Binding a helical face of an Oleiphilus DksA C4-type domain protein

This site asks a binder to handle two kinds of chemistry side by side. The target, a DksA C4-type domain-containing protein from an unclassified Oleiphilus, presents a helical surface of leucine, valine and isoleucine bordered by charged and polar groups. A partner must cover the greasy middle while leaving those groups with water or suitable mates. All structures and binding changes described here are computational predictions, and none has been measured.

The target sequence, which may be one domain of the protein, is: MSETLDTSRFELLKKQIVQRAVLLLVLINENARTSEADAKTNMFVVDESEAEGLVIAKSERELTSLVRALVWLESTSAGMCANCSEPIKNLSLEKAIDDRLCERCVKHGG

The starting design is a 92-residue helical minibinder: SREEEEAERLRREIIELLEELEELIRELRDLNPKSRPSRREWFLIIIIYIIRFVLNGDEDLADNPTLLRKLIDFLKNQIRRLRRYLRRRRRR

Folding the sequences together gives this model.
């Protein structure tokens, strides 16, 4: 019973992760194309290039976090606290991509 | 419908591009077979994983022609860049 409900939640989380990851791929691609076309917008290139570089780097880090969460949800450890191995109650997208710790372990610096 | 038929065509094109990218990644690995995958190689492996997940997953994403066209553009750009990189590495 609870295993079936957890499976449905994990499938929903995987879908949300994939949707977010795909949007980041599109963002990365569009930023790369803009940079190649910068010859026509030279006036703002320095500031825009620095901001664009920062956005790309943040997108890569977020993409890595999303994939790490996806791999975890596909693994035998899916939904289990990274510190104590107990199931995480009410697993959210943010928890899956961040620390993957239960509330107890978060409080104790886990 | 026409939109569904278009999405199917675009998905098939994505599969062909993924196969081409995977072949290029194998060529990249063959240049340094004993080393761990570089950050670039890991990034490409992650991209392939995500896109295959999209194609095998819920129809909301796999049936969206606008999204599929953006993924095709992304893949073509990655393939073009990787082919250029491989060409340069072969001229050491």
């Amino acid at each position: 019973m609870s295993e079936t409900l957890d499976t449905s939640r994990f499938e929903l989380l995987k879908k949300q992760i994939v949707q977010r990851a795909v949007l980041l791929l599109v963002l990365i691609n569009e930023n790369a194309r803009t940079s190649e076309a910068d010859a026509k917008t030279n006036m703002f290139v320095v500031d825009e290039s620095e901001a664009e570089g920062l956005v790309i780097a943040k997108s890569e880090r977020e993409l890595t976090s999303l994939v790490r969460a996806l791999v975890w949800l596909e693994s035998t450890s899916a939904g289990m606290c990274a510190n104590c191995s107990e199931p995480i109650k009410n697993l959210s997208l943010e928890k899956a991509i961040d620390d993957r710790l239960c509330e107890r372990c978060v409080k104790h610096g886990g | 419908s026409r939109e569904e038929e278009e999405a199917e065509r675009l998905r098939r094109e994505i599969i062909e591009l993924l196969e081409e990218l995977e072949e290029l990644i194998r060529e990249l690995r063959d240049l340094n077979p004993k080393s761990r995958p570089s950050r670039r190689e890991w990034f490409l492996i992650i991209i392939i994983y995500i896109i295959r997940f999209v194609l095998n997953g819920d129809e909301d994403l796999a049936d969206n022609p606008t999204l599929l066209r953006k993924l095709i553009d992304f893949l073509k750009n990655q393939i073009r860049r990787l082919r250029r990189y491989l060409r340069r590495r072969r001229r050491r």

The binder's second helix lays Phe43, Ile46, Tyr49, Ile50, Ile51 and Phe53 against the target's hydrophobic surface. Its fourth helix runs along the target from Val22 to Glu36, mixing nonpolar and polar contacts. Each round mutates the best design so far, called the parent, and is judged against it.

Round 1 makes L71R in the binder's fourth helix, where the leucine only grazes the target's Val22. The variant is predicted to bind far more weakly and is set aside. No reliable pose emerges, so there are no new contacts to read. Leu71 may support the binder's own helical packing, or a charge may be poorly tolerated so near the hydrophobic surface.

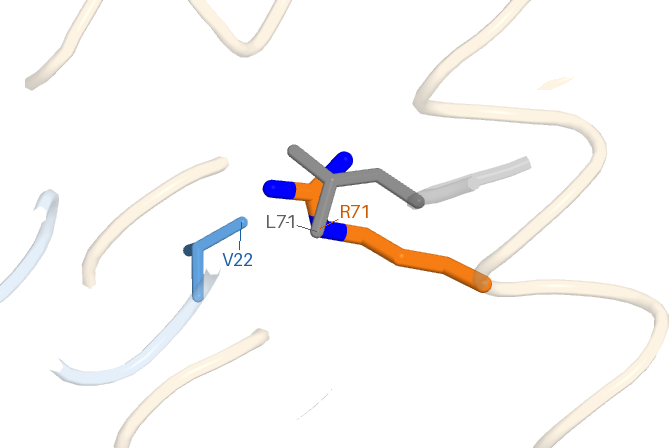
L71R beside the target's Val22, with the old side chain in gray, the new one in orange and target residues in blue. These views use one predicted model apiece and draw its polar contacts as dashes; the discussion ignores those that don't recur across predictions.

Round 2 combines F53I/D60E. The binder's Phe53 rests on the target's Val18, Leu70 and Glu74, while its Asp60, in the third helix, forms a salt bridge with the target's Lys15. Predicted binding is essentially unchanged, and the parent stays. Ile53 reaches only Val18, Glu60 gives up the salt bridge for a hydrogen bond to the target's Gln19, and the binder's Ile47 picks up the target's Leu25. Either the lost contacts matter little or the gains offset them.

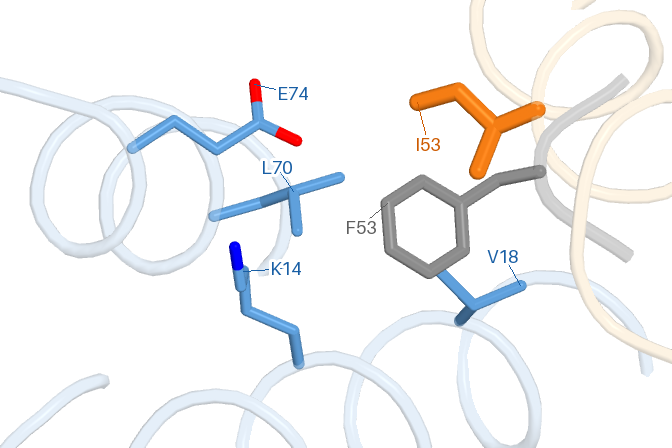
F53I with the target's Lys14, Val18, Leu70 and Glu74.

Round 3 tries F53V alone, again removing the ring that lies on the target's Val18, Leu70 and Glu74. The score is about level with the parent's, and Phe53 is retained. Valine keeps only Leu70, but the binder's Tyr49 gains a hydrogen bond to Glu74, its Ile50 reaches the target's Leu25, and its Arg40 pairs with the target's Glu52. A smaller hydrophobic residue appears sufficient here, perhaps because neighbors adjust.

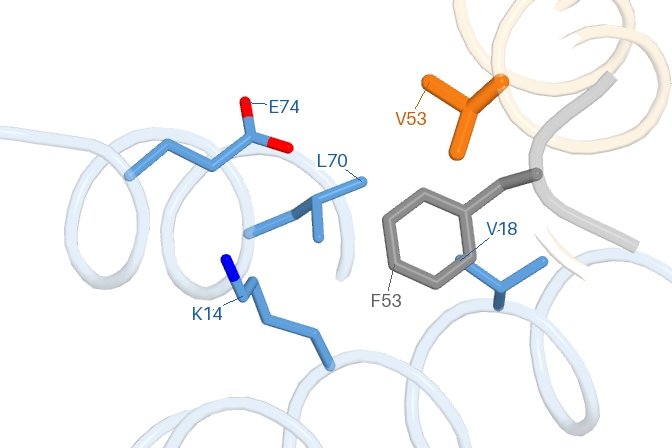
F53V among the target's Lys14, Val18, Leu70 and Glu74.

Round 4 introduces L61N in the binder's third helix, replacing a leucine that leans on the target's Val18 and Gln19. No real change in binding is predicted, and the mutation is not adopted. Asparagine just brushes Val18. Since a polar replacement costs so little, this contact is probably peripheral.

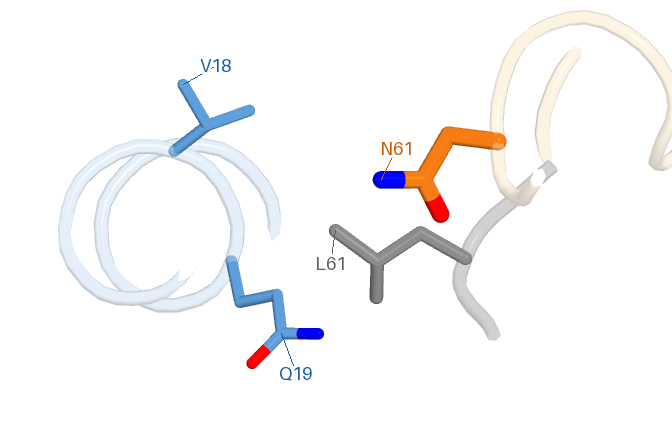
L61N next to the target's Val18 and Gln19.

Round 5 makes F43Y, adding a hydroxyl to a second-helix ring that sits against the target's Ile28 and Leu63. This is predicted to improve binding, and the variant becomes the parent. Tyr43 keeps Leu63 and now meets the target's Ile56 and Glu60 in place of Ile28. Tyrosine plausibly suits this boundary because its ring covers nonpolar groups while its tip tolerates polar surroundings, although no specific hydrogen bond is evident.

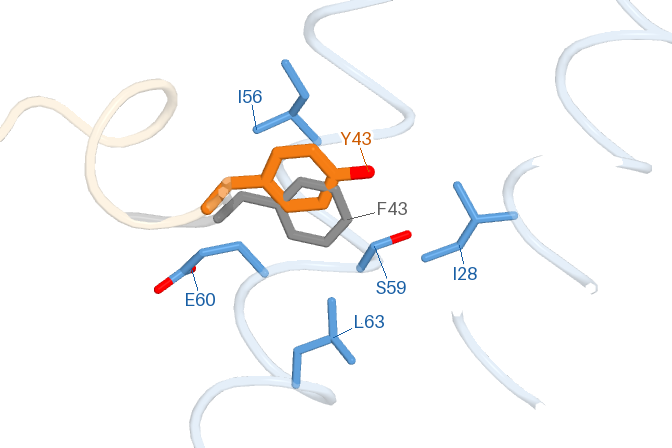
F43Y with the target's Ile28, Ile56, Ser59, Glu60 and Leu63, the old binder being overlaid on the new pose.

Round 6 tests N77R in the fourth helix, where the binder's asparagine hydrogen-bonds to the target's Asn29. The result is expected to be a weaker binder and is dropped. Arginine preserves that bond, lies against the target's Ala32 and Arg33, and forms a salt bridge with its Glu36. The binder's Arg81 also pairs with the target's Glu52. However, the new positive charge sits close to that of Arg33, and repulsion may outweigh the added contacts.

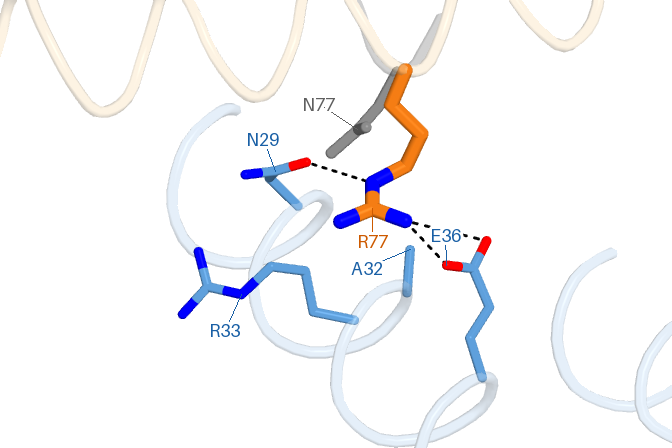
N77R near the target's Asn29, Ala32, Arg33 and Glu36.

Round 7 makes D73N one turn away. The binder's Asp73 hydrogen-bonds to the target's Asn29 and forms a salt bridge with its Arg33. The mutation is predicted to impair binding severely, so aspartate stays. Asn73 has neither interaction and only skims Asn29, while the binder's Leu61 gains a contact with the target's Val18. Because asparagine is nearly the same size and shape, the loss most likely reflects the missing negative charge beside Arg33.

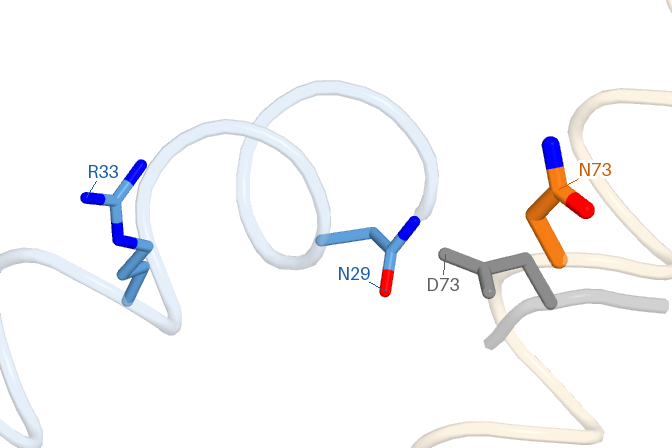
D73N facing the target's Asn29 and Arg33.

Round 8 places R40W near the start of the second helix. In the parent, this arginine pairs with the target's Glu52 and touches its Ile56. The variant is inferior by the score and is not kept. Tryptophan loses both contacts and settles on the target's Leu54. A hydrophobic contact seems a poor substitute for a flexible positive side chain in this acidic neighborhood.

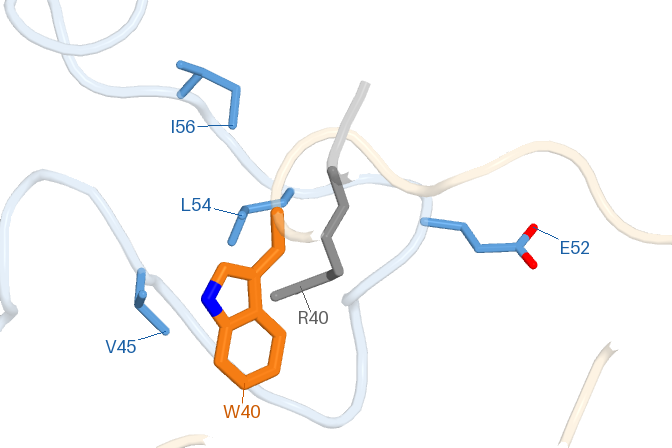
R40W with the target's Val45, Glu52, Leu54 and Ile56.

Round 9 makes I46S, changing a second-helix residue that presses on the target's Leu63, Thr64 and Val67. The design is predicted to bind more tightly and takes over as parent. Serine still touches Leu63 and Val67. The binder's Ile50 shifts from the target's Val67 toward its Val18, and the binder's Leu61 leaves the target's Gln19. These contacts do not readily explain the gain, though a smaller side chain may let the helix seat more comfortably.

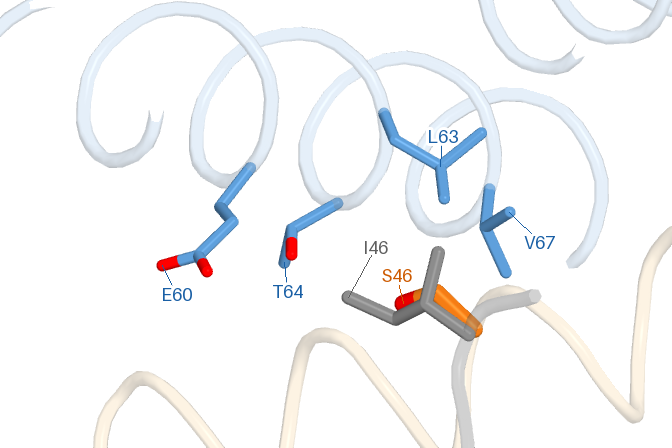
I46S beside the target's Glu60, Leu63, Thr64 and Val67.

Round 10 pairs F74A/N77M on the fourth helix. The binder's Phe74 lies across the target's Leu25, Ile28 and Asn29, and its Asn77 hydrogen-bonds to Asn29. Together they are expected to give a stronger binder, and both are carried forward. Ala74 still touches Leu25 and Asn29, while Met77 lies along the target's Arg33 and Glu36.

Other contacts rearrange too. The binder's Tyr43 reaches the target's Ile28, its Ile47 meets Leu25, and its Arg40 pairs with the target's Glu60. The binder's Ser46 leaves the target's Leu63, and its Asp73 loses the hydrogen bond to Asn29. Removing the ring may make room for the second helix, and methionine can cover the carbon stems of charged residues without the repulsion suspected for arginine. Neither mutation is tested alone, so the credit belongs to the pair.

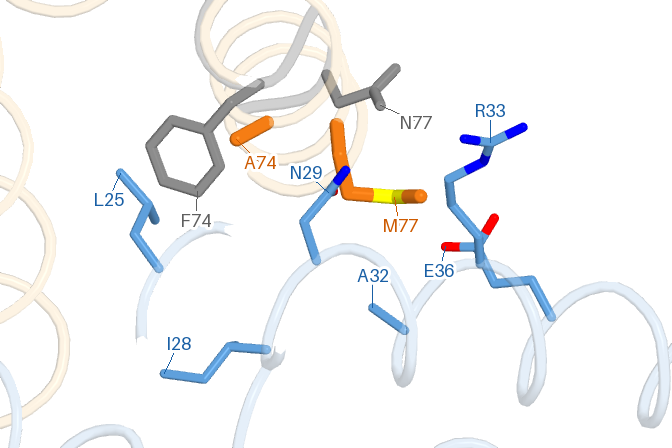
F74A/N77M along the target's Leu25, Ile28, Asn29, Ala32, Arg33 and Glu36.

Round 11 combines R40L/I50Y. The binder's Arg40 now forms a salt bridge with the target's Glu60, and its Ile50 sits on the target's Val18 and Ala21. A large loss of binding is predicted, and the parent stands. Leu40 trades the salt bridge for the target's Phe44 and Leu54. Tyr50 contacts Val18, Ala21 and Val22 and hydrogen-bonds to the backbone of both valines.

Meanwhile the binder's Ile47 and Ile51 come off the target's Leu25, and its Tyr43 comes off Ile28. Ile47 moves to the target's Leu63, and the binder's Arg81 to the target's Phe44 and Glu60. The bulky tyrosine may displace the helix, and the lost charge may hurt as it seems to in R40W, but the two effects cannot be separated.

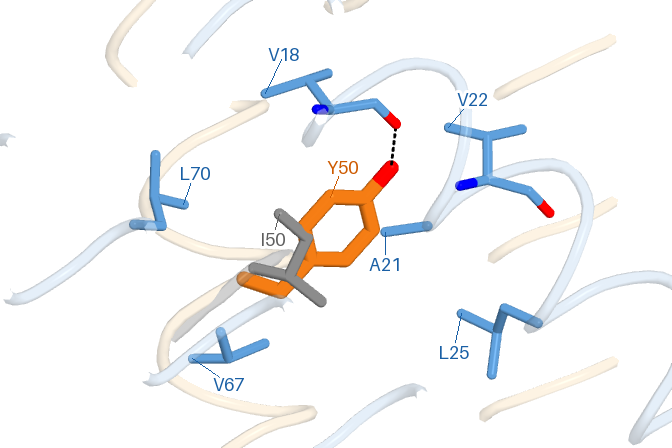
I50Y among the target's Val18, Ala21, Val22, Leu25, Val67 and Leu70.

Round 12 reverses a charge with E5R, in the binder's first helix, where the glutamate makes no lasting contact with the target. Predicted binding holds steady, and the mutation is left out. Arginine makes no lasting contact either, as fits a position away from the interface.

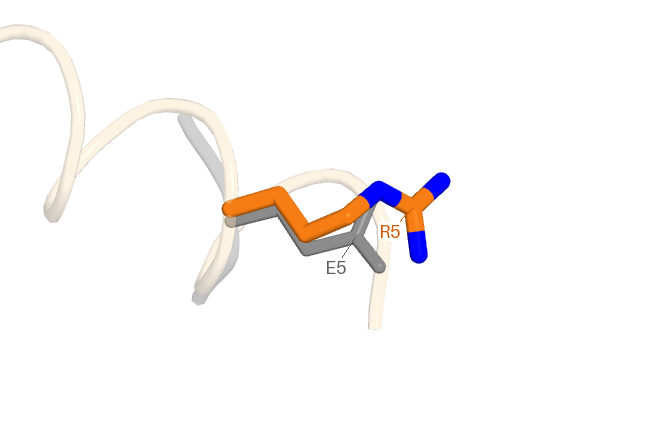
E5R, with no target residue near enough to be drawn.

Round 13 makes V54I, lengthening a second-helix side chain that only just reaches the target's Val18 and Val22. The variant is expected to bind about as well as the parent, which is kept. Isoleucine rests more fully on both valines, but the extra coverage apparently adds little.

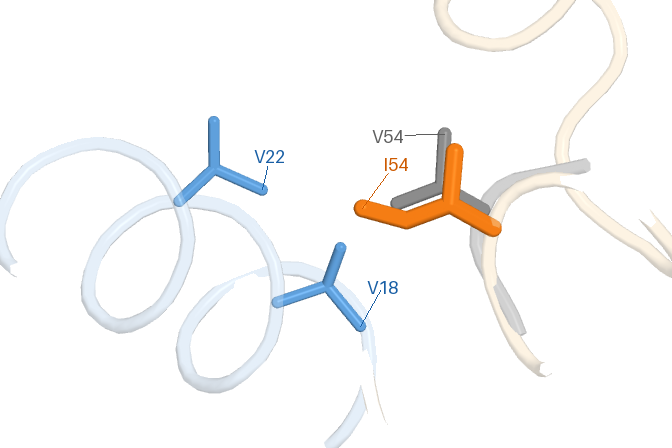
V54I against the target's Val18 and Val22.

Round 14 tries R80K, altering a fourth-helix arginine that forms a salt bridge with the target's Glu36. It is neither superior nor inferior by the score, and arginine remains. Lysine keeps the charge but holds no persistent contact. This salt bridge seems dispensable, possibly because water competes for it at the rim.

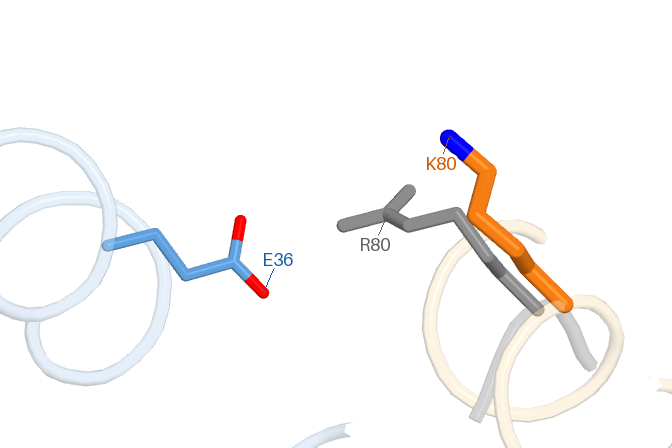
R80K near the target's Glu36.

Round 15 tests D63N/R80K. The binder's Asp63, in the third helix, has no stable contact with the target, and its Arg80 again starts out paired with the target's Glu36. Binding is predicted to stay much the same, so neither mutation is taken up. Asn63 remains out of contact and Lys80 only grazes Glu36. The contrast with D73N suggests that the value of a negative charge depends on what it faces.

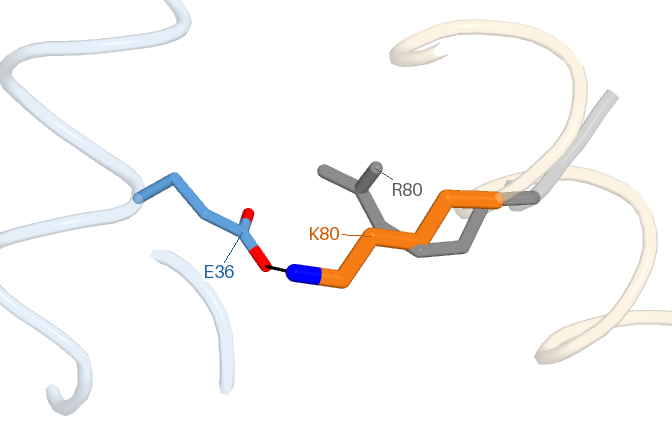
R80K, from the double mutant, with the target's Glu36.

Round 16 makes G57K/D58E at the end of the second helix and in the following loop. Neither residue touches the target consistently in the parent. The pair has no clear effect on predicted binding and is not retained. Lys57 forms a salt bridge with the target's Glu74, and Glu58 rests on its Val18. The cost of restraining these flexible side chains may cancel what they gain.

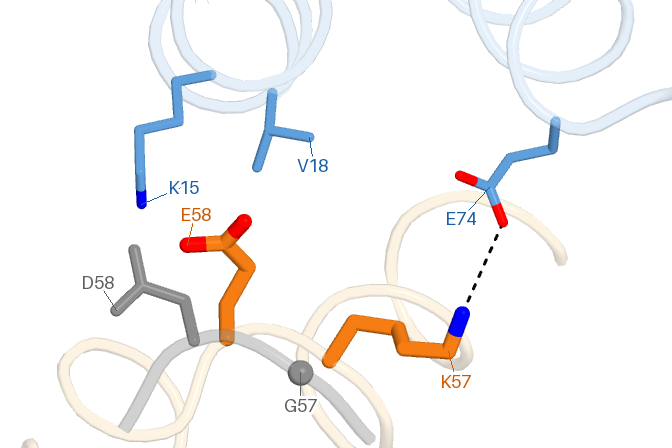
G57K/D58E with the target's Lys15, Val18 and Glu74.

The best design overall comes from round 10 and carries F43Y/I46S/F74A/N77M. It is predicted to bind much more tightly than the starting design, with a confidently modelled interface.

Its sequence is: SREEEEAERLRREIIELLEELEELIRELRDLNPKSRPSRREWYLISIIYIIRFVLNGDEDLADNPTLLRKLIDALKMQIRRLRRYLRRRRRR

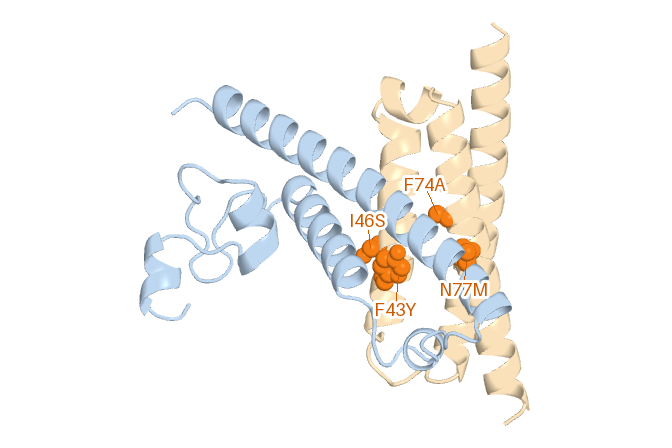
The whole final complex, with the target in pale blue, the binder in pale orange and the side chains that differ from the start as orange spheres.

The predictions favor a binder that covers this target's hydrophobic surface without crowding it. On the binder's second helix, Tyr43 suits the boundary formed by the target's Ile28, Glu60 and Leu63, and a small serine at position 46 does better than isoleucine over the target's Val67. The binder's Ile47 and Ile51 cover the target's Leu25, its Ile50 covers Val18 and Ala21, and its Tyr49 spans Val67, Leu70 and Val71. Binder position 53 accepts smaller hydrophobic residues. On the fourth helix, the binder's Leu67 and Lys70 rest on the target's Val22 and Val26, and Ala74 with Met77 is favored as a pair along the stretch from Leu25 to Glu36.

Among the binder's charges, the predictions most strongly favor Asp73 opposite the target's Arg33, followed by Arg40 near the target's Glu52 and Glu60. They disfavor neutralizing Asp73, placing arginine at binder position 71 or 77, and making position 40 hydrophobic. Tyrosine at position 50 is also suspect, though it is seen only alongside R40L. Contacts added or removed around binder positions 54 to 61 and at 80 change predicted binding little, so the modelled fit of the two main helices and a few well-placed charges deserve attention first.